The starting design is a nanobody of 126 residues, and the prediction finds no reliable way to seat it on its target, a multi-ubiquitin domain-containing protein (possibly just one domain of it). All structures and binding effects described here are a structure prediction model's presumably reasonable guesses, and none is a measurement.

The target sequence is: MKKNFTVIINGEPKEVEKRDYSFQEIVTLAYGSYDDSQKSYTMVSTLKNDKGEKHSRDYSFGDSIKMKEGMRINVDSTNRS

The starting nanobody sequence is: QVQLVESGGGLVQAGDSLRLSCAASGRSVFLAEMAWFRQAPGKEREFVAAIMRIVVSTYYADSVRGRFTISKDNAKNTVNLRMNSLKSEDTAIYYCAAATGVSKDGRLRLSEYDYWGQGTQVTVSS

Computed backbone of the complex, before any changes:
């Protein structure tokens, strides 16, 4: 049985499938594309536990992101100099 | 490099159903959006349906909405088009297309698809 999650990516709700997502997939959801030749990306997930406590995790290229219902993911990009 | 191979085309009668499949293969397999386009003789290639592979979103041309269904099988790296209630106007070569990016405000346009299959003929006799 297929189950979809709702996650918040850069403030926007996204309905995603129950699976691990790659760093590149999440950046593509955030910005429409992935360009590591011209950009550096940072990624942080936040999830509240039952007590309302926030737990954060950083990600880098090559990481898999285990999606969870209600997870918030913030992706920032900066130009490489 | 990505290769797209369509299958499932053929000759059918009006009112029949067909199911097209598009298999994506290659060493670089990150594909964010896949779509079906079609081209009838003497006409320009037109959009039929699209599916985002990284979120749950689908798009349809008005002429096929309610009759065609696009779906995906990420485990097999395939995208399918189920075509019901076929009409003679659906006669065309159907092309699979794929892109590594997505649009934030809708489906990608024809020029934004990076990879194309060679097409499969669908002929609907009335």
């Amino acid at each position: 049985m297929k189950k979809n999650f709702t996650v918040i990516i850069n403030g926007e709700p996204k309905e995603v499938e129950k699976r691990d997502y790659s760093f590149q997939e999440i950046v593509t959801l955030a910005y429409g594309s992935y360009d590591d030749s011209q950009k550096s990306y940072t990624m942080v997930s936040t999830l509240k536990n039952d007590k309302g406590e926030k737990h954060s995790r950083d990600y880098s290229f090559g990481d898999s992101i285990k999606m969870k219902e209600g997870m918030r993911i913030n992706v920032d990009s900066t130009n490489r100099s | 490099q990505v290769q797209l191979v369509e299958s499932g085309g053929g000759l059918v009668q009006a009112g029949d159903s067909l199911r097209l499949s598009c298999a994506a293969s290659g060493r670089s397999v990150f594909l964010a959006e896949m779509a079906w386009f079609r081209q009838a003789p003497g006409k320009e290639r037109e959009f039929v349906a699209a599916i985002m592979r990284i979120v749950v979103s689908t798009y349809y041309a008005d002429s096929v909405r309610g009759r065609f269904t696009i779906s995906k099988d990420n485990a097999k790296n395939t995208v399918n088009l189920r075509m019901n209630s076929l009409k003679s106007e659906d006669t065309a070569i159907y092309y699979c297309a794929a892109a590594t990016g997505v649009s934030k405000d809708g489906r990608l346009r024809l020029s934004e698809y990076d990879y194309w299959g060679q097409g499969t003929q669908v002929t609907v006799s009335s």

Residues are numbered sequentially along each chain, without an antibody numbering scheme. Every swap is in the nanobody, whose binding loops are CDR1, CDR2 and CDR3, and each step is made from and compared with the best design so far.

The first step is Val56His + Val102Gln, in CDR2 and CDR3, and predicted binding is reduced. Two small hydrophobic side chains become larger and polar, but neither design has a dependable placement, so there are no contacts to explain the difference. Both valines stay.

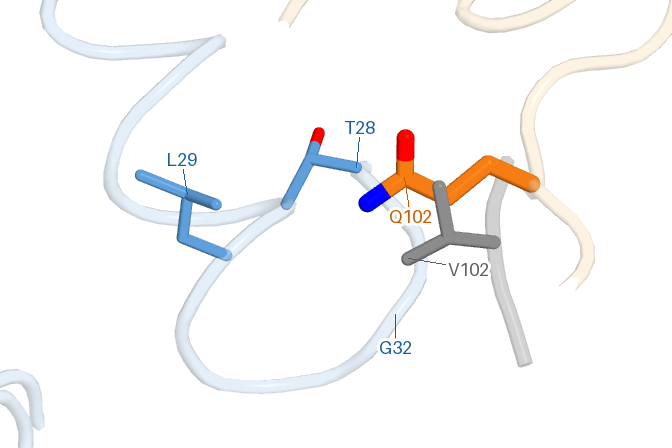
Val102Gln is shown with the target's Thr28, Leu29 and Gly32; in the close-ups the old side chain is gray, the new one orange and the target's residues blue. In every panel, a dashed line is a polar contact in that particular model; the description keeps to bonds found in a majority of the models.

Ile54Leu, in CDR2, comes out ahead in the prediction. The nanobody now settles into a defined position, with Leu54 resting against Glu25, Thr28 and Leu29 of a target helix and making a backbone hydrogen bond to the target's Tyr21. Leucine and isoleucine are the same size, but leucine branches one carbon farther from the backbone, which probably suits the shape of this surface. Leu54 is carried forward.

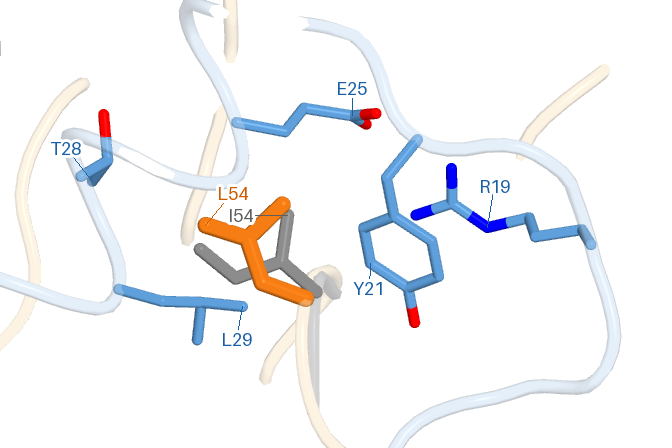
Ile54Leu is shown with the target's Arg19, Tyr21, Glu25, Thr28 and Leu29.

With Phe30Trp + Lys104Arg, computed binding goes down. Phe30, in CDR1, lies against the helix at the target's Gln24, Glu25 and Thr28, whereas Lys104, in CDR3, has no lasting contact. The variant's placement is uncertain. Tryptophan may be too bulky for that spot, though the two swaps cannot be judged separately, and neither is kept.

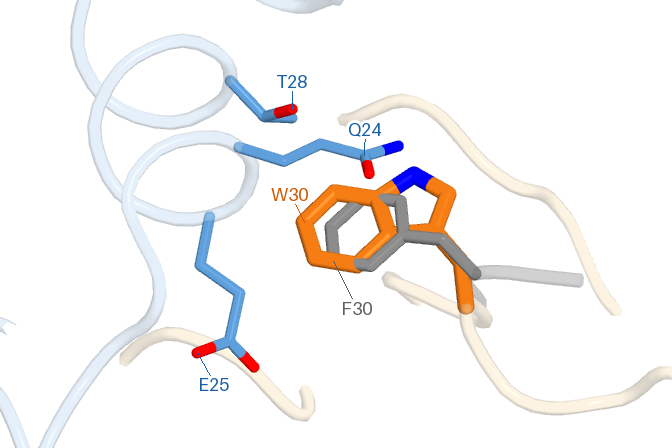
Phe30Trp is shown with the target's Gln24, Glu25 and Thr28.

Leu54Lys + Lys104Trp is predicted to be severely damaging. The model can no longer position the nanobody reliably. Putting a charged, flexible lysine where leucine covered the target's Thr28 and Leu29 is a plausible cause, although the large ring at 104 may contribute. The pair is discarded.

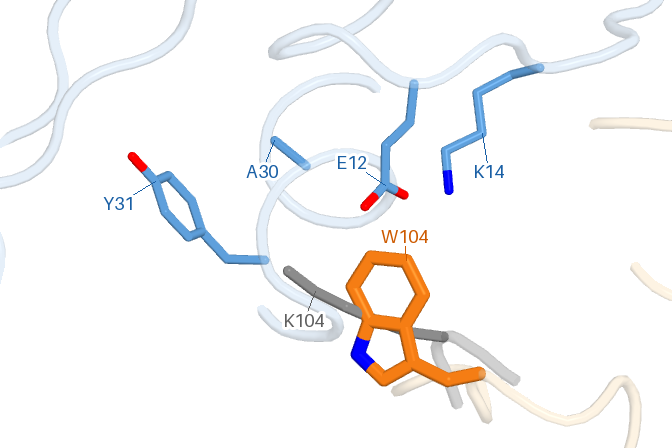
Lys104Trp, with the variant laid onto the earlier design's pose, is shown near the target's Glu12, Lys14, Ala30 and Tyr31.

The next step, Val55Ile + Thr100Arg, leaves predicted binding essentially unchanged. In CDR2, Val55 touches the target's Glu15, while Ile55 touches its Leu29 instead. In CDR3, Thr100 only grazes the target's Thr28, and Arg100 does little more with Gln24 and Thr28. One contact is traded for another, and the best design so far stands.

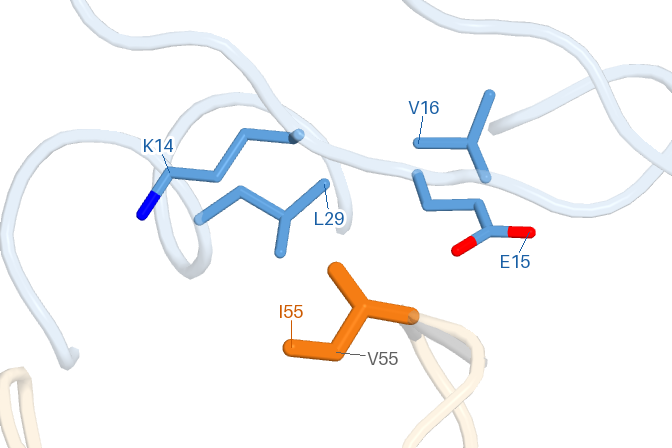
Val55Ile is shown with the target's Lys14, Glu15, Val16 and Leu29.

Phe30Lys + Ala32Lys, both in CDR1, falls far behind in the prediction. Phe30 had covered part of the target's helix and Ala32 had just reached its Thr28, but with two lysines no clear binding position emerges. The target's Glu25 might seem to invite a positive charge, yet any such attraction apparently fails to make up for the lost ring or the extra length at 32. Both swaps are dropped.

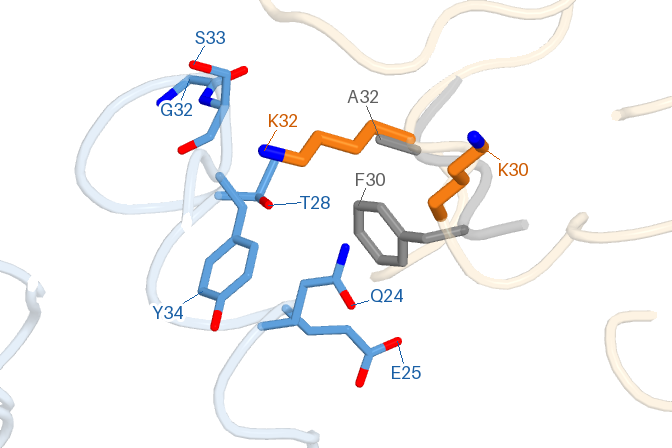
Phe30Lys + Ala32Lys, laid onto the earlier design's pose, is shown with the target's Gln24, Glu25, Thr28, Gly32, Ser33 and Tyr34.

Gly101Arg + Leu110Pro, in CDR3, is predicted to be tolerated, with no real gain. Gly101 brushes the target's Thr28 and Gly32, and Arg101 brushes its Gly32 and Ser33 just as lightly. Position 110 makes no consistent contact as either residue. Both sites seem peripheral, and the swaps are not adopted.

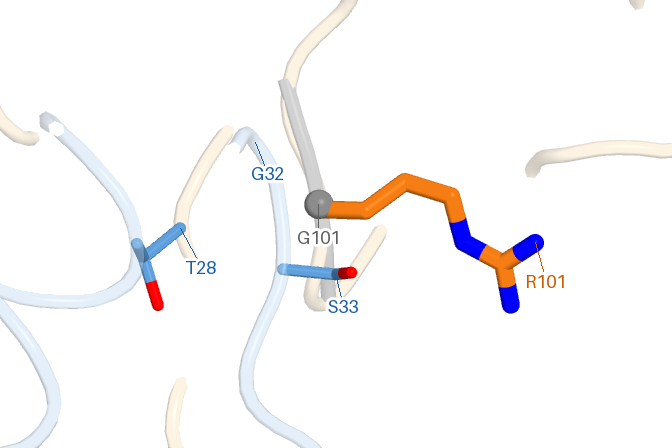
Gly101Arg is shown with the target's Thr28, Gly32 and Ser33.

Arg53Gly, in CDR2, greatly underperforms in silico. Arg53 makes a backbone hydrogen bond to the target's Arg19, and the glycine variant has no settled placement. Glycine retains the backbone atoms needed for such a bond, so the cause may be indirect: without a side chain, the loop can become too flexible to hold its neighbor Leu54 in place. Arg53 remains.

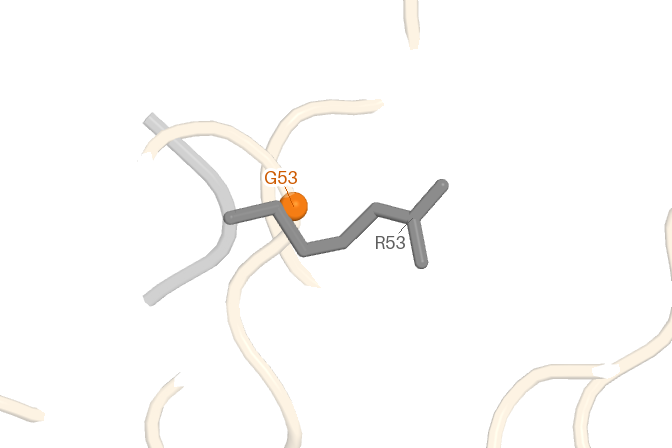
Arg53Gly is shown alone, as no target residue is close enough to be drawn.

With Leu54Asn, computed binding drops sharply. The fit against the target's Glu25, Thr28 and Leu29 and the bond to its Tyr21 give way to an uncertain placement. Asparagine resembles leucine in outline but ends in a polar amide, so this single swap suggests that the site needs hydrophobic character as well as shape. Leucine stays.

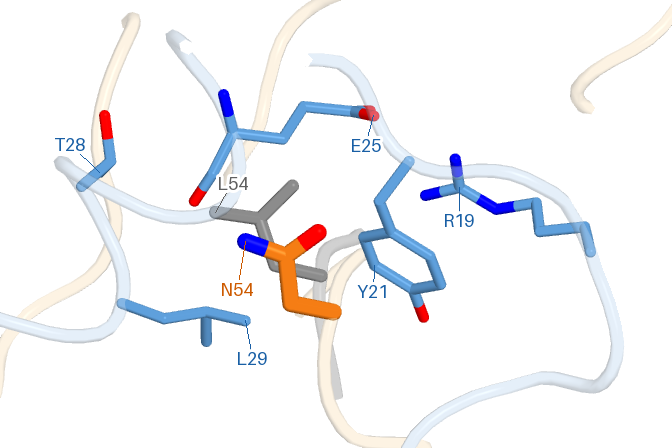
Leu54Asn, laid onto the earlier design's pose, is shown with the target's Arg19, Tyr21, Glu25, Thr28 and Leu29.

Val56Leu reduces predicted binding. Val56 sits against the target's Asn4 and Glu15, both in strands, and its backbone hydrogen-bonds to that of Glu15. With leucine, the model is unsure where the nanobody belongs. Valine's compact side chain, branched close to the backbone, favors the extended conformation used in strand pairing, which may explain why it is preferred here. The swap is set aside.

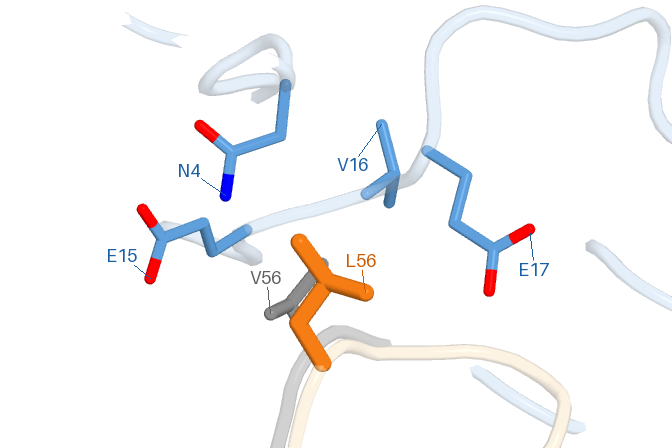
Val56Leu is shown with the target's Asn4, Glu15, Val16 and Glu17.

Ala32Tyr + Val102Trp is predicted to be very damaging. Ala32 lies just within reach of the target's Thr28, while Val102 touches the target's Gly32 and shares a hydrogen bond with it, backbone to backbone. With aromatic rings at both sites, no trustworthy placement is found. Crowding by either ring could be responsible, and neither is retained.

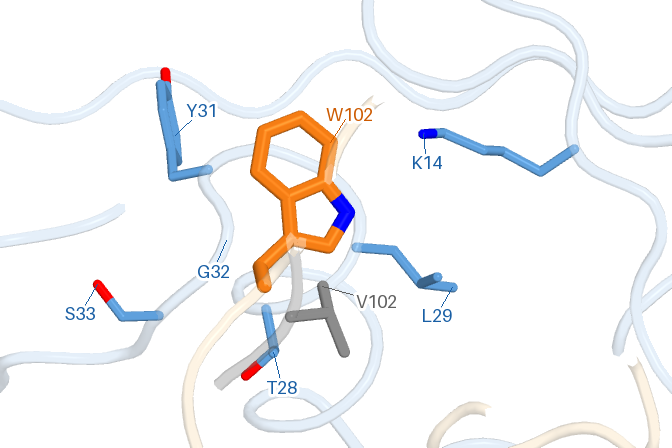
Val102Trp, with the variant laid onto the earlier design's pose, is shown near the target's Lys14, Thr28, Leu29, Tyr31, Gly32 and Ser33.

Phe30Leu + Met52Ser improves predicted binding. Leu30 keeps the contacts with the target's Gln24 and Glu25 but gives up Thr28, and position 52, in CDR2, has no regular contact before or after. Elsewhere, the nanobody's Val55 now meets the target's Leu29, and its Val102 meets Thr28. The smaller side chains may let the loops settle more closely around the helix, though the credit cannot be divided. Both are carried forward.

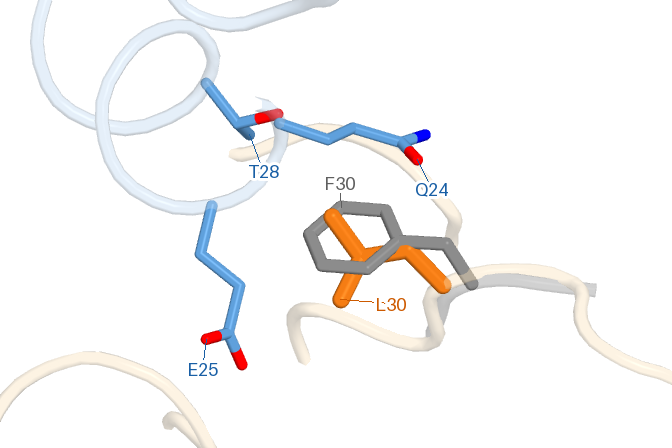
Phe30Leu is shown with the target's Gln24, Glu25 and Thr28.

Val102Leu comes out about level in the prediction. Leucine preserves the main-chain hydrogen bond with the target's Gly32 and the contact with its Thr28, but no longer nestles against Gly32, and the nanobody's Val55 loses touch with the target's Leu29. The backbone bond may matter more here than the choice between these two side chains. The best design so far keeps valine.

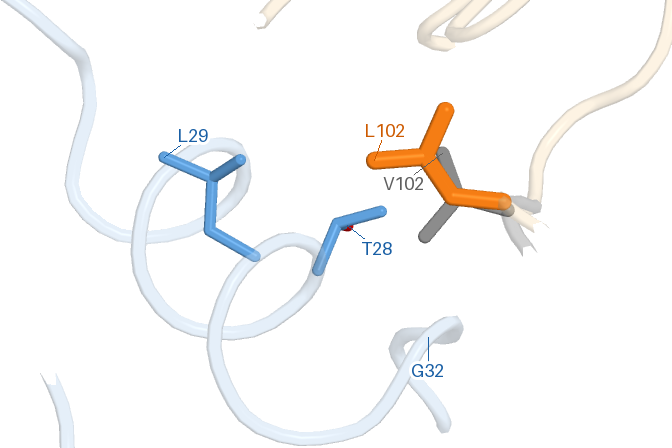
Val102Leu is shown with the target's Thr28, Leu29 and Gly32.

Val55Leu + Val102Leu outperforms the best design so far in silico. Where Val55 reached only the target's Leu29, Leu55 spans Leu29 and Lys14, whose long hydrocarbon stem can serve as a nonpolar surface. The neighboring Val56 gains a contact with the target's Glu17, while position 102 loses its packing and keeps just the backbone bond to Gly32. Since Val102Leu alone made little difference, the gain probably comes from Leu55, by itself or in concert with Leu102. Both are kept.

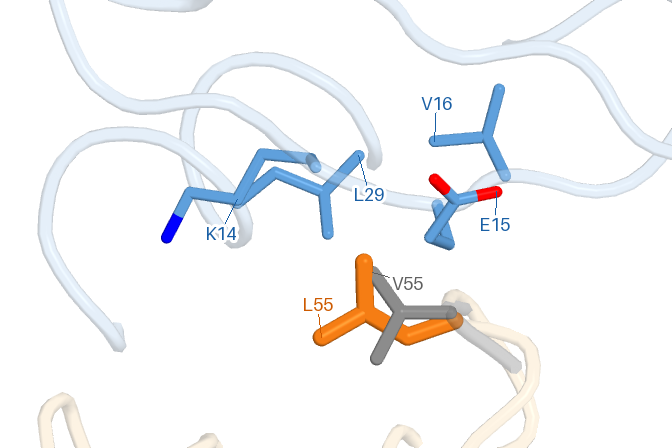
Val55Leu is shown with the target's Lys14, Glu15, Val16 and Leu29.

Leu102Arg sends computed binding down. Arginine retains the backbone bond with the target's Gly32, lies against Leu29 and Gly32, and adds hydrogen bonds to the backbone of Thr28 and Leu29. However, it also brings a positive charge close to the target's Lys14. That repulsion, along with the cost of immobilizing a long polar side chain, may outweigh the added contacts. Leu102 stays.

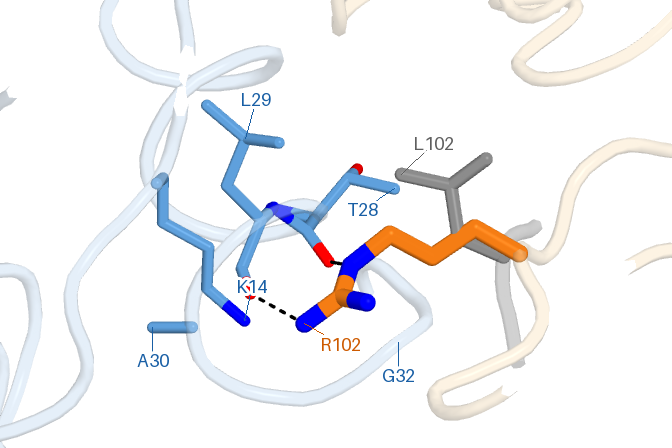
Leu102Arg is shown with the target's Lys14, Thr28, Leu29, Ala30 and Gly32.

Arg53Phe + Gly101Ser is predicted to be advantageous. Phe53 makes the same backbone hydrogen bond to the target's Arg19 that arginine did, and Ser101 skims the target's Gly32 and Ser33 where glycine skimmed Thr28 and Gly32. These contacts do not explain the gain. Removing a positive charge near Arg19 or stiffening CDR3 could each help, but neither is tested alone. The pair is carried forward.

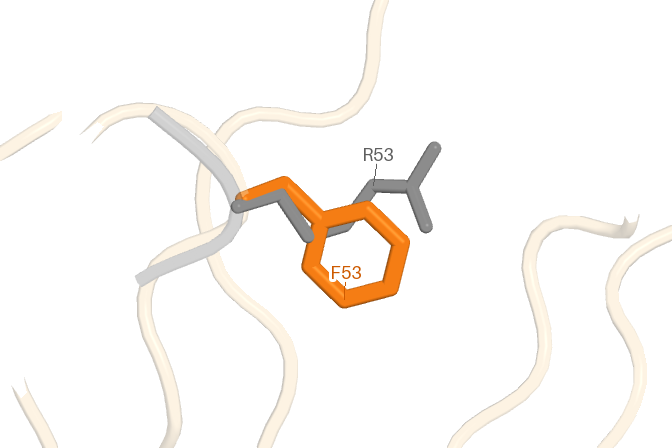
Arg53Phe is shown alone, with no target residue near enough to be drawn.

With Leu30Trp + Leu54Tyr, predicted binding is greatly reduced. Trp30 touches the target's Gln24 but loses Glu25. Tyr54 keeps all of leucine's partners and even adds a hydrogen bond to Gln24, so the contacts alone hardly account for so large a drop. Two big rings may fit poorly along the same stretch of helix. Both leucines remain.

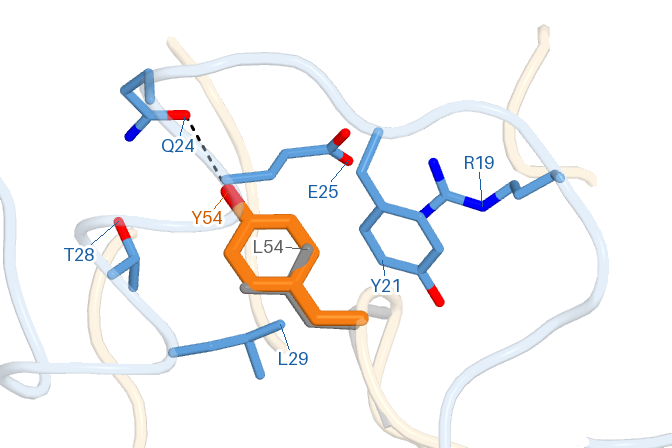
Leu54Tyr is shown with the target's Arg19, Tyr21, Gln24, Glu25, Thr28 and Leu29.

Leu54Ile + Leu55Val, which restores two starting residues, comes out far behind in the prediction. Ile54 holds on to the target's Tyr21, Thr28 and Leu29 but loses Glu25, and Val55 keeps Leu29 but loses Lys14. Each covers less of the target, which agrees with the earlier steps and suggests that leucine's longer reach is useful at both sites. The reversal is not kept.

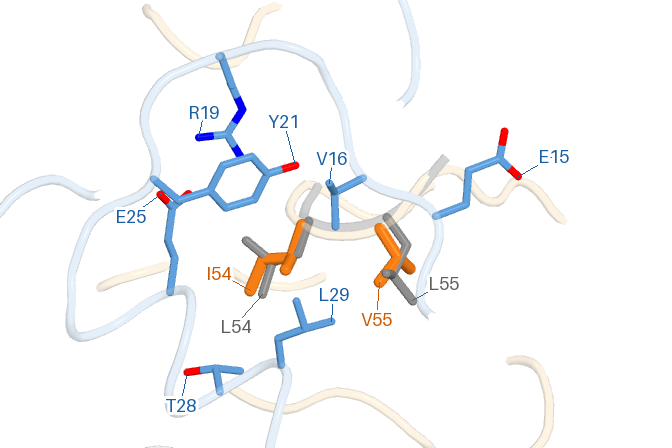
Leu54Ile + Leu55Val is shown with the target's Glu15, Val16, Arg19, Tyr21, Glu25, Thr28 and Leu29.

Ala32Leu + Ser101Leu underperforms in silico by a wide margin. Leu32 presses on the target's Thr28, which alanine only grazed, while Leu101 loses serine's light contacts. The nanobody's Leu102 gains a contact with the target's Leu29 but loses its backbone bond to Gly32, and the nanobody's Leu30 slips off Glu25. The added bulk seems to push the loops out of position, and both swaps are discarded.

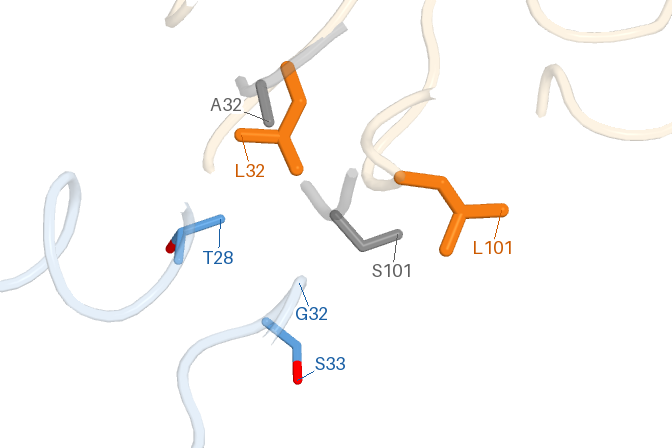
Ala32Leu + Ser101Leu is shown with the target's Thr28, Gly32 and Ser33.

The best design overall therefore carries Phe30Leu + Met52Ser + Arg53Phe + Ile54Leu + Val55Leu + Gly101Ser + Val102Leu. Its predicted binding is far better than that of the starting design, although the modelled interface is only moderately certain.

The final sequence is: QVQLVESGGGLVQAGDSLRLSCAASGRSVLLAEMAWFRQAPGKEREFVAAISFLLVSTYYADSVRGRFTISKDNAKNTVNLRMNSLKSEDTAIYYCAAATSLSKDGRLRLSEYDYWGQGTQVTVSS

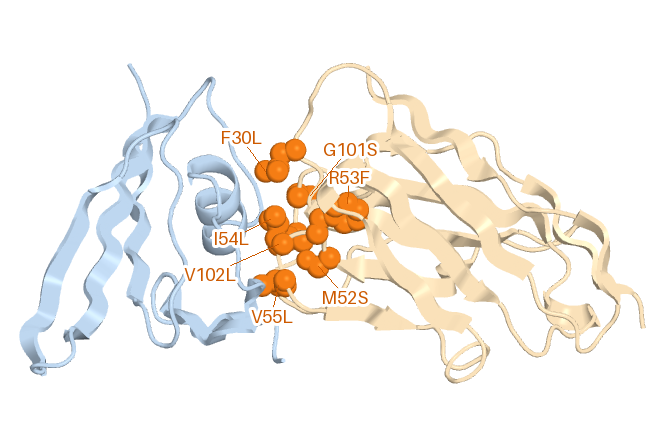
The whole final complex is shown with the target in pale blue, the nanobody in pale orange and the side chains that differ from the start as orange spheres.

For this target, the predictions favor an interface centered on CDR2, bridging a helix and the neighboring strands. They favor leucine at nanobody position 54, over the target's Glu25, Thr28 and Leu29, and leucine at 55, between its Lys14 and Leu29. Position 56 does best with a compact valine, touching the target's Asn4, Val16 and Glu17 and pairing with the backbone of Glu15. Backbone hydrogen bonds from 53 and 54 to the target's Arg19 and Tyr21 complete this core, with phenylalanine or arginine serving at 53. Around it, the nanobody's Leu30 lies on the target's Gln24 and Glu25, a moderate hydrophobic residue at 102 bonds through its backbone to the target's Gly32, and the framework residue Lys72, never varied, forms a salt bridge with the target's Glu17.

The predictions argue against glycine at nanobody position 53, isoleucine or polar residues at 54, larger side chains at 56, and a positive charge at 102 near the target's Lys14. Tryptophan or lysine at 30 and anything larger than alanine at 32 also look unfavorable, though these appear only in paired swaps. Overall, the modelled site prefers well-fitted, medium-sized hydrophobic side chains and intact backbone hydrogen bonds to added bulk or charge.